# Designing a nanobody against a Clostridiales N-acetyltransferase

The target is an N-acetyltransferase from a Clostridiales bacterium, or possibly one domain of it. The site is a glutamate-rich stretch of β-strands with adjoining polar loops.

Target sequence: MDEVSIEFKGNKSVAFVGDSEIGVCEFNVLDGKWIIVHTEVNSNYRGSGIAKKLLDRVVAEARNKNIKIIPKCEYAIKVMVGKNEYSDVIE

Starting nanobody: EVQLVESGGGLVQAGDSLRLSCTASGRTFNLYTMAWFRQAPGKEREFVSVIDTKDGSTDYADSVRGRFSISADSAKNTVYLQMNSLKPEDTAVYYCAVSGFSKSYIRSRSSSSVHWGQGTQVTVSS

Here is the predicted structure of the unmutated complex.
């Protein structure tokens, strides 16, 4: 069974299996805020909770830096908007 | 690790055709998106064409649409680029790429999300 690792890389969190990227949560920086614009996981890894891990890695980094997030991609909106868990980090 | 072997480049005249091929080997089972990029001297690497090997759908840069055709043989982990009606401006090093991300992401995003071949030179003289 392949092990998946999550790394934060500048403007995104990335999921790896070996040297292959198989998931991403990416943001743009605008006026000191992070706009989450894309979340994607390779179809062979759907249903494994990887998208949530990628998002939460971005959220953890934003919290550490006292940065607010605007969820723009469909996944990020669905997971974050209206949820108490993320009320501290959403714009 | 993933290895990509490109072939089919060369020197041709304007109006000629060439067919490029690229075979992926190694740890490829999750790498369902195959693409071609090119880089002309003094220019940035640019998108040429992409295929999703799961559903066979394709996309093309506007500059090659109607002249180039991408196809894949998934059983052989091989992608092809049929290049017809070649023009001097098609002169470039052509790079094969494979990825576990969607066609739209690869077309619009960083090259760090793909595995790259070493490239094959295509030169089109007028």
């Amino acid at each position: 069974m392949d092990e998946v690792s999550i790394e934060f890389k500048g403007n995104k969190s990335v999921a790896f299996v070996g040297d292959s990227e198989i998931g991403v949560c990416e943001f743009n920086v605008l006026d000191g805020k992070w706009i989450i614009v894309h979340t994607e996981v390779n179809s062979n890894y759907r249903g494994s909770g990887i998208a949530k891990k990628l998002l939460d890695r971005v959220v953890a980094e934003a919290r550490n830096k006292n940065i607010k997030i605007i969820p723009k991609c469909e996944y990020a909106i669905k997971v974050m908007v209206g949820k108490n868990e993320y009320s501290d980090v959403i714009e | 690790e993933v290895q990509l072997v490109e072939s089919g480049g060369g020197l041709v005249q304007a109006g000629d055709s060439l067919r490029l091929s690229c075979t992926a080997s190694g740890r490829t089972f999750n790498l369902y998106t195959m693409a071609w990029f090119r880089q002309a001297p003094g220019k940035e690497r640019e998108f040429v064409s992409v295929i999703d090997t799961k559903d066979g759908s394709t996309d093309y840069a506007d500059s090659v649409r109607g002249r180039f055709s991408i196809s894949a043989d998934s059983a052989k982990n091989t992608v092809y680029l049929q290049m017809n009606s070649l023009k001097p401006e098609d002169t470039a090093v052509y790079y094969c790429a494979v990825s576990g991300f969607s066609k739209s992401y690869i077309r619009s995003r960083s090259s760090s999300s793909v595995h790259w071949g070493q490239g094959t030179q295509v030169t089109v003289s007028s």

Numbering is sequential along each chain, not by an antibody scheme. All structures and binding effects here are model predictions, and experiments might show otherwise. Each mutant is built on and compared with the template, the best design so far.

## 1. R109Y/S113G

In the binder's CDR3, Arg109 forms a salt bridge with target Glu26, and Ser113 hydrogen-bonds to target Glu21. The mutant is predicted to bind far more loosely than the template. It has no reliable placement on the target. Losing the charge pair is a plausible cause, though the two mutations cannot be separated here.

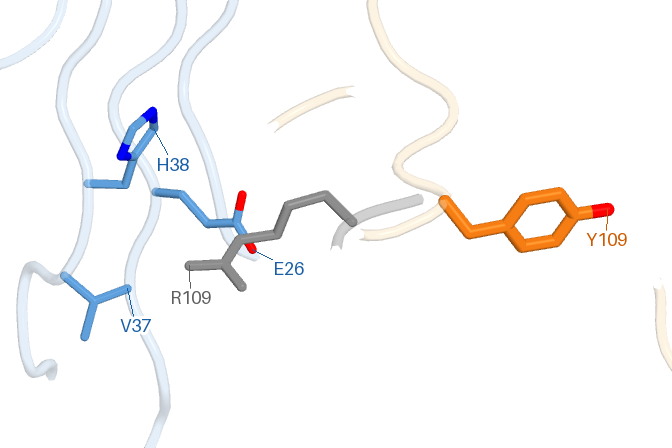
R109Y laid onto the template's pose near Glu26, Val37 and His38, with the old side chain gray, the new one orange and target residues blue. In every panel, a dashed line is a polar contact in that particular model; some don't hold up in repeat predictions, and the text doesn't count them.

## 2. Y105F

Binder Tyr105, in CDR3, lies against target Val24 and His38 and hydrogen-bonds to Glu26. Predicted binding is severely impaired. No convincing complex emerges. Phenylalanine lacks only the hydroxyl, so that group's bond to the carboxylate probably helps anchor the loop.

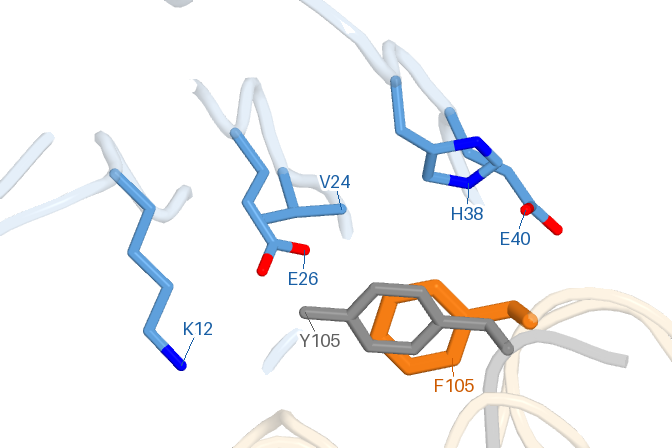
Y105F with target Val24, Glu26 and His38.

## 3. F29S/N30W

In CDR1, Phe29 only grazes target Asp2, Asn44 and Tyr45. Asn30 hydrogen-bonds to Asn44 and Tyr45, leans on Tyr45, and bonds through its backbone to Asn42. Together the mutations produce tighter predicted binding, and this mutant becomes the template.

Ser29 makes no lasting contact. Trp30 keeps the backbone bond and spreads over target Val17, Ser20, Ile22, Asn44 and Tyr45. The indole probably covers hydrophobic surface that asparagine cannot reach, although Ser29 may also contribute.

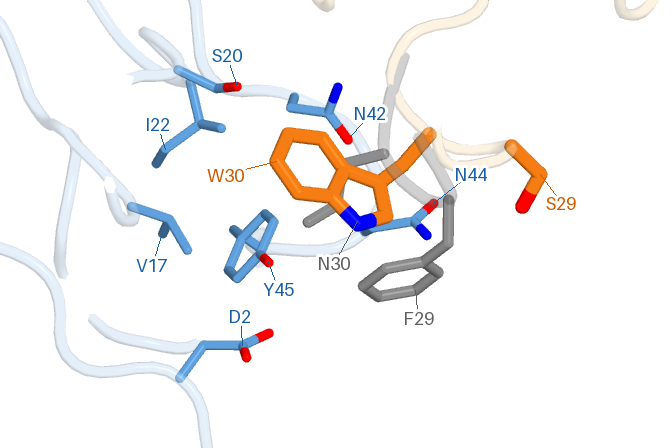
F29S/N30W with target Val17, Ser20, Ile22, Asn42, Asn44 and Tyr45.

## 4. G100S/S110G

In CDR3, the Gly100 backbone hydrogen-bonds to target Asn42, while Ser110 has no persistent partner. The mutant is expected to bind on par with the template, which stays.

Ser100 keeps that bond, adds one to the Glu21 backbone and touches Ile22 and Asn42; Gly110 remains unengaged. Binder Arg27 gains a salt bridge with Asp2, but Trp30 loses its packing against Asn44, and binder His115 against Ser20. The gains and losses may cancel.

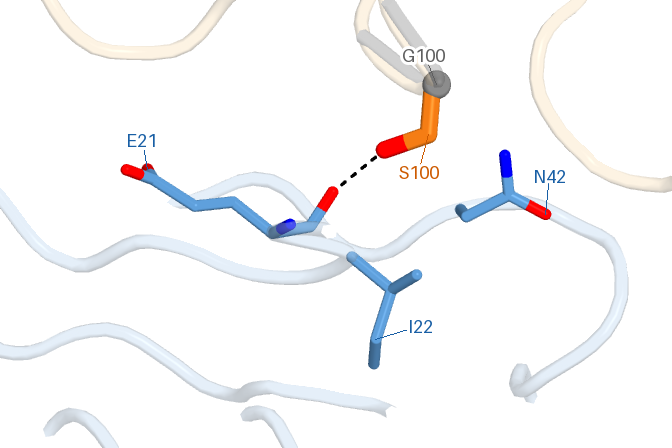
G100S with target Glu21, Ile22 and Asn42.

## 5. Y32D/S112D/S113G

CDR1 Tyr32 only brushes target Glu40 and Asn42. In CDR3, Ser112 hydrogen-bonds to Lys12 and Ser113 to Glu21. Predicted binding improves, and all three mutations go into the template.

Asp32 hydrogen-bonds to Asn42 and to Ser43, including its backbone. Asp112 forms a salt bridge with Lys12, Gly113 hardly reaches Glu21, and binder Lys54 gains a bond to Asn44. Both aspartates seem well matched to local donors, though neither is tested alone. Since Gly113 is accommodated here, R109Y looks the likelier cause of the first mutant's loss.

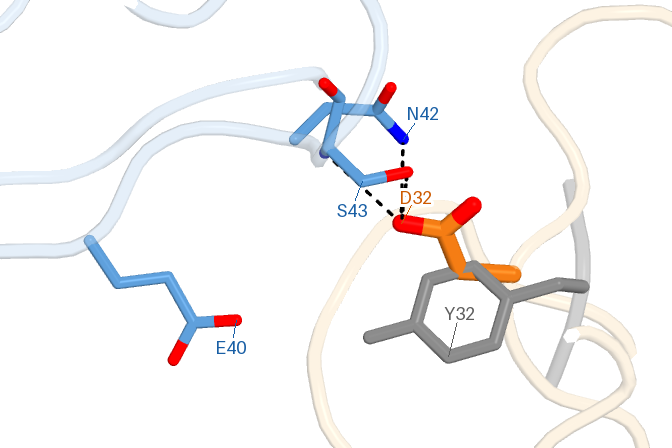
Y32D with target Glu40, Asn42 and Ser43.

## 6. S29Y/D112T/G113L

The binder's Ser29 backbone now hydrogen-bonds to target Asn44, Asp112 pairs with Lys12, and Gly113 skims Glu21. Against the template, these mutations give much looser predicted binding.

Tyr29 makes only glancing contact with Asn44, as does Thr112 with Lys12 and Glu21, and Leu113 finds no regular partner. The likely cost is the lost salt bridge and backbone bond, with nothing to replace them.

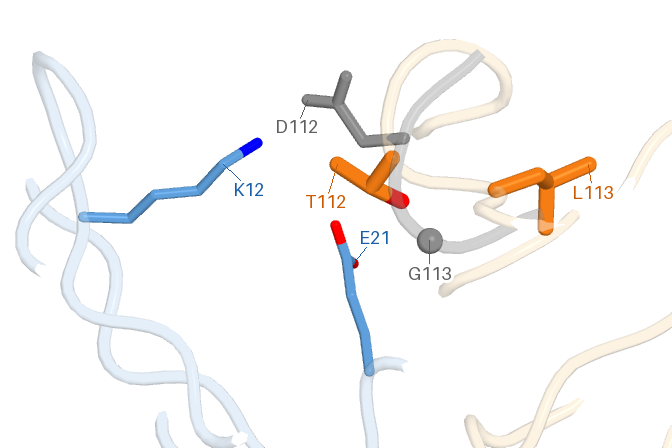
D112T/G113L with target Lys12 and Glu21.

## 7. S102D

CDR3 Ser102 hydrogen-bonds to target Glu40 through both backbone and side chain. The mutant is predicted to be a looser binder than the template.

Asp102 keeps only the backbone bond, and binder Lys54 loses Asn44. Aspartate cannot normally donate a hydrogen bond to glutamate, and their like charges probably add to the penalty.

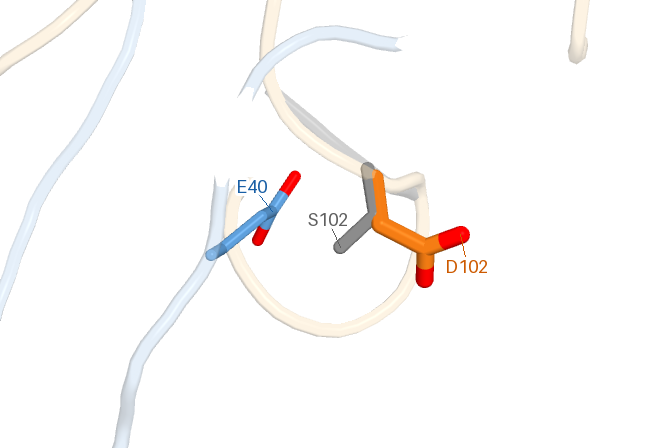
S102D with target Glu40.

## 8. S29N/G100T

Binder Ser29 and Gly100 both use their backbones, bonding to target Asn44 and Asn42 respectively. Predicted binding is heavily impaired.

Both bonds survive, and Thr100 adds one to the Glu21 backbone. Binder Lys54 loses Asn44 and His115 stops resting on Asp19, but this hardly explains so large a drop. Since serine was tolerated at 100, threonine's β-branch may strain the loop; Asn29 could also be responsible.

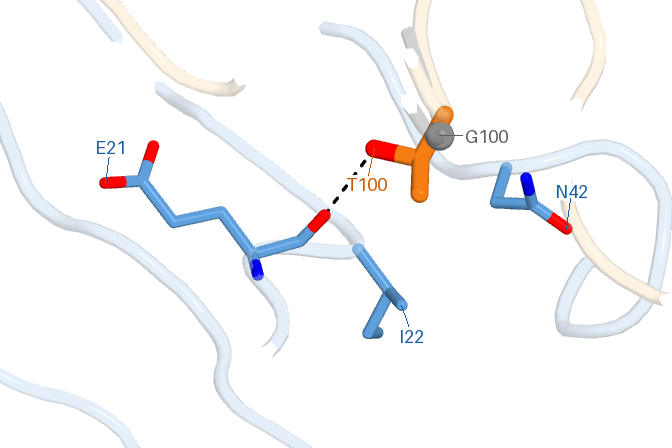
G100T with target Glu21, Ile22 and Asn42.

## 9. S102Y

This mutation again replaces the binder serine whose backbone and hydroxyl hold target Glu40. It produces weaker predicted binding than the template.

Tyr102 keeps the backbone bond, lies against Glu40 and hydrogen-bonds to target Arg46, while binder Lys54 loses Asn44. Like aspartate, tyrosine gives up the side-chain bond to Glu40, suggesting that a hydroxyl close to the backbone is what counts.

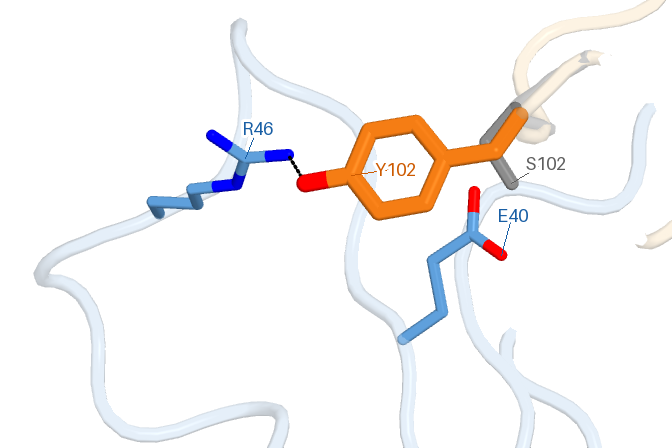
S102Y with target Glu40 and Arg46.

## 10. D32T/F101Q/G113H

Binder Asp32 bonds to target Asn42 and Ser43, and Gly113 is just within reach of Glu21. Phe101, in CDR3, covers Glu21, Ile22, Gly23, Val24 and Glu40. The mutant is expected to bind far more weakly than the template.

Its position on the target is uncertain. Glutamine may be too polar for the flat patch over Gly23, and threonine may not sustain aspartate's bonds, but no single mutation can be blamed.

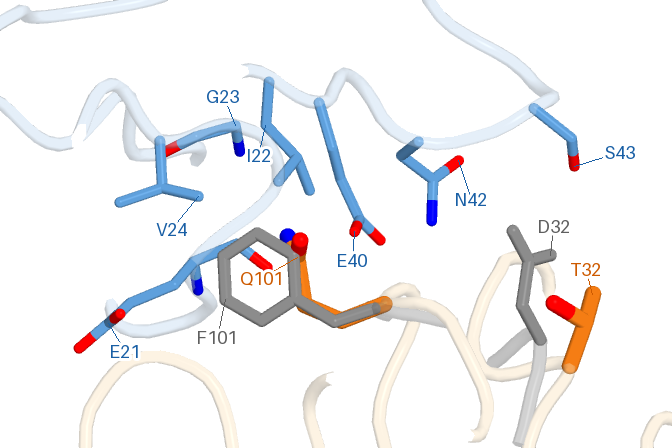
D32T/F101Q laid onto the template's pose, with target Glu21 to Val24, Glu40, Asn42 and Ser43.

## 11. F101W/Y105F

Binder Phe101 sits over the target strand from Glu21 to Val24 and against Glu40, while Tyr105 contacts Val24, His38 and Glu26. Predicted binding suffers greatly.

There is no dependable docking to inspect. Y105F alone did comparable harm in the starting design, so we learn only that tryptophan at 101 does not rescue it.

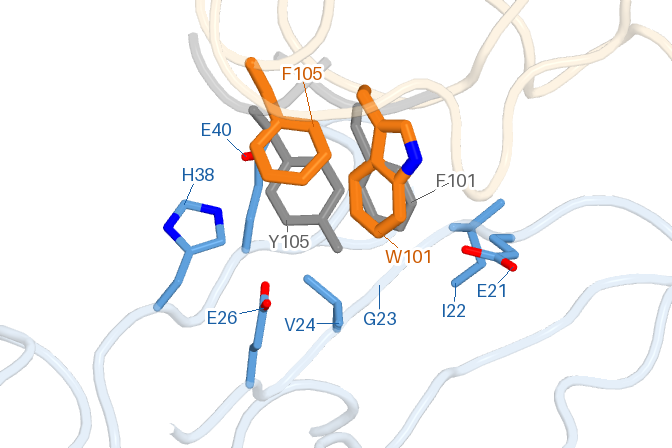
F101W/Y105F with target Glu21 to Val24, Glu26, His38 and Glu40.

## 12. R27K/Y105F/G113R

CDR1 Arg27 forms a salt bridge with target Asp2, Tyr105 bonds to Glu26, and Gly113 grazes Glu21. The combination gives much looser predicted binding than the template.

Again the complex is poorly defined. The missing tyrosine hydroxyl is probably explanation enough, leaving the effects of Lys27 and Arg113 unknown.

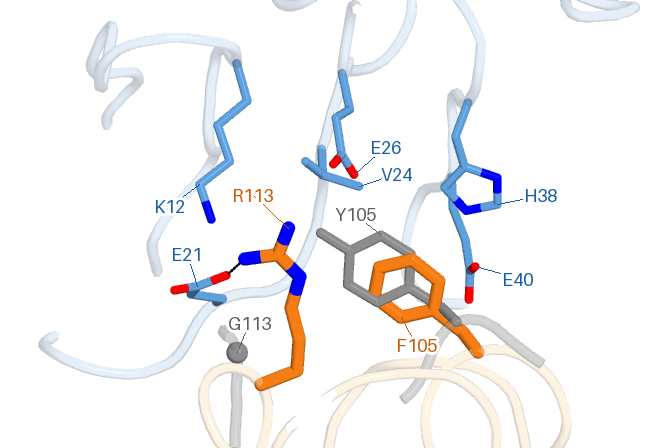
Y105F/G113R with target Lys12, Glu21, Val24, Glu26, His38 and Glu40.

## 13. F101L

Binder Phe101 lays its ring across target Glu21 to Val24 and Glu40. The mutant is predicted to bind more tightly, and it takes over as the template.

Leu101 keeps these contacts except Val24. Binder Glu1, in the framework, now touches Asp19, while Lys54 loses Asn44, so that bond appears dispensable. The contacts do not clearly explain the gain; perhaps a smaller hydrophobic side chain seats more comfortably against the strand.

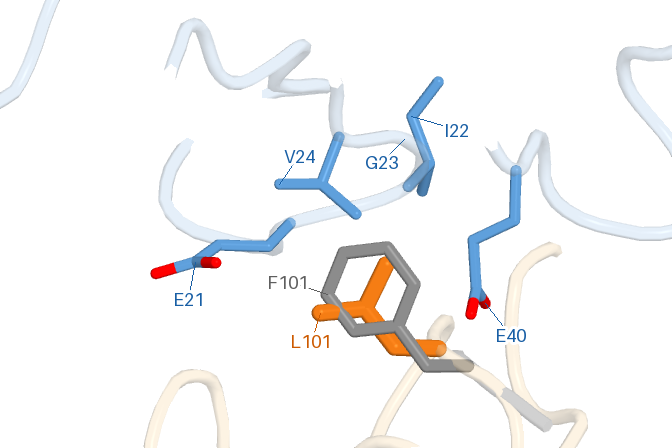
F101L with target Glu21, Ile22, Gly23, Val24 and Glu40.

## 14. G113K

Binder Gly113 has only marginal contact with target Glu21. Predicted binding is impaired in this mutant.

Lys113 lies along Glu21 without forming a salt bridge and comes close to target Lys9, while binder Glu1 leaves Asp19. Repulsion between the lysines is a likely reason: even an acidic site has positive spots.

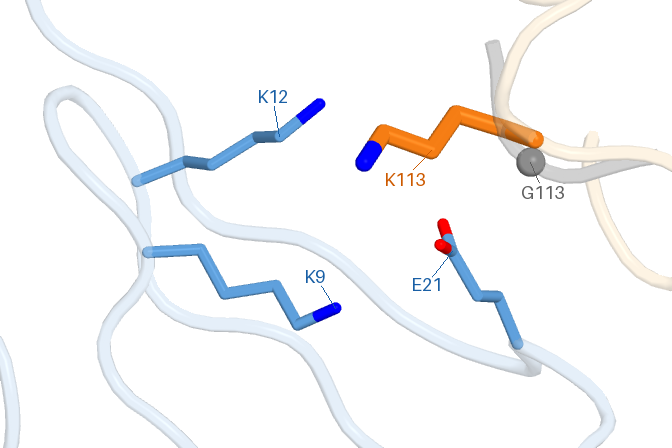
G113K with target Lys9, Lys12 and Glu21.

## 15. K54R

Lys54, in CDR2, now only brushes target Ser43 and Asn44. The mutation leaves predicted binding about the same, and the template is kept.

Arg54 rests against Ser43 but approaches target Arg46. A little extra packing may be offset by repulsion, or this peripheral position may simply matter little.

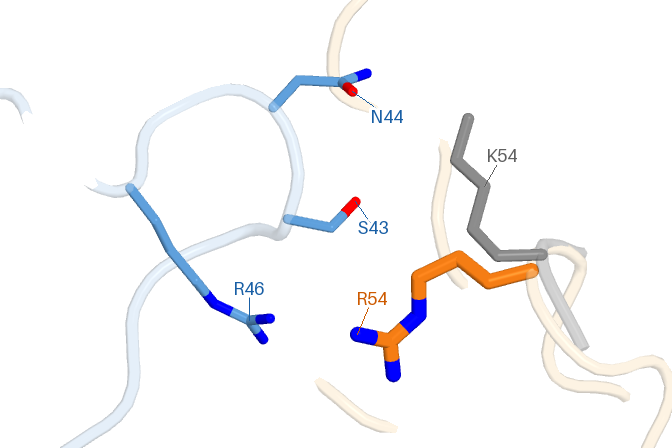
K54R with target Ser43, Asn44 and Arg46.

## 16. G100P/L101I

The binder's Gly100 backbone bonds to target Asn42, and Leu101 covers Glu21, Ile22, Gly23 and Glu40. The mutant is predicted to bind much more loosely than the template.

It finds no credible binding position. Proline removes the backbone NH and isoleucine adds a β-branch, so either could distort this closely fitted stretch of CDR3.

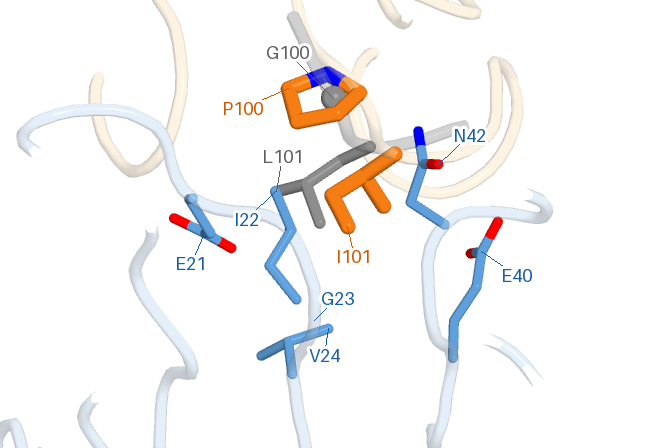
G100P/L101I with target Glu21 to Val24, Glu40 and Asn42.

## 17. L101F/Y105K

Binder Leu101 covers the patch around target Gly23. Tyr105 now hydrogen-bonds to both Lys12 and Glu26 while resting on Val24 and His38. Predicted binding is drastically impaired.

No trustworthy complex results. Phenylalanine at 101 supported docking in earlier templates, making Lys105 the main suspect. Lysine might pair with Glu26, but it lacks the ring and would bring positive charge toward Lys12.

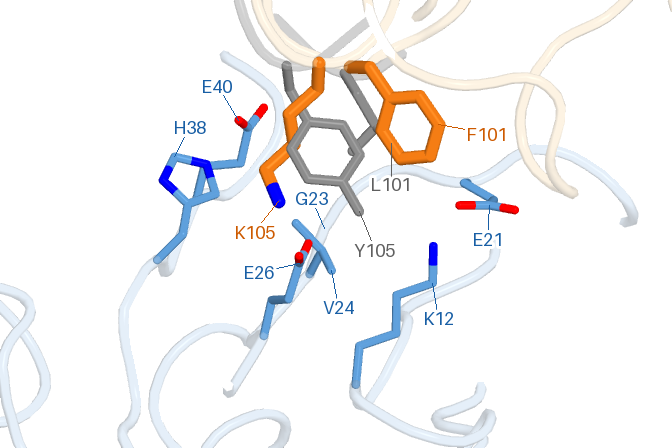
L101F/Y105K laid onto the template's pose, with target Lys12, Gly23, Val24, Glu26 and His38.

## 18. R109P

Binder Arg109 supplies the salt bridge to target Glu26. Compared with the template, the mutation produces far weaker predicted binding.

Pro109 makes no sustained contact, and binder Tyr105 also loses Glu26, bonding to Glu21 instead. New contacts from Leu101 to Val24 and from the Ser110 backbone to Lys12 do not compensate. Arginine probably helps organize the loop around Glu26, though proline's rigidity may do its own harm.

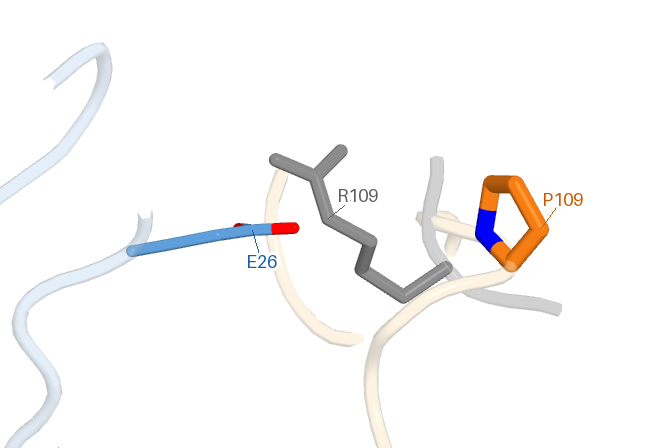
R109P with target Glu26.

## The best design

The best design is mutant 13, which carries F29S/N30W/Y32D/F101L/S112D/S113G. It is predicted to bind far better than the starting nanobody, with a confidently modelled interface.

Final nanobody: EVQLVESGGGLVQAGDSLRLSCTASGRTSWLDTMAWFRQAPGKEREFVSVIDTKDGSTDYADSVRGRFSISADSAKNTVYLQMNSLKPEDTAVYYCAVSGLSKSYIRSRSSDGVHWGQGTQVTVSS

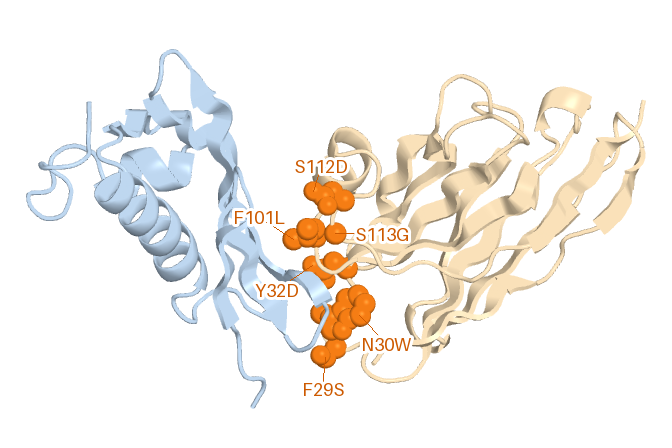
The final complex, with the target pale blue, the binder pale orange and side chains that differ from the start as orange spheres.

## What this target wants

The predictions favor a CDR3 that holds target Glu26 with both Tyr105 and Arg109. They favor a moderately sized hydrophobic residue at 101, leucine over phenylalanine, and a serine at 102 to bond with Glu40. Position 100 appears to need a small residue whose backbone can bond to Asn42.

In CDR1, the favored design lays Trp30 over target Val17, Ser20 and Ile22, points Asp32 at Asn42 and Ser43, and keeps Ser29 by Asn44. In CDR3 it also pairs Asp112 with Lys12. These residues arrived in groups, so their individual shares are uncertain. Binder Arg27 against Asp2, and His115 against Asp19 and Ser20, complete the rim.

The predictions argue against removing the Tyr105 hydroxyl, putting aspartate or tyrosine at 102, or placing lysine at 113 near target Lys9. Proline at 109 is disfavored, as are, less certainly, threonine and proline at 100. Charges seem to help when they meet a specific partner, whatever the site's overall acidity.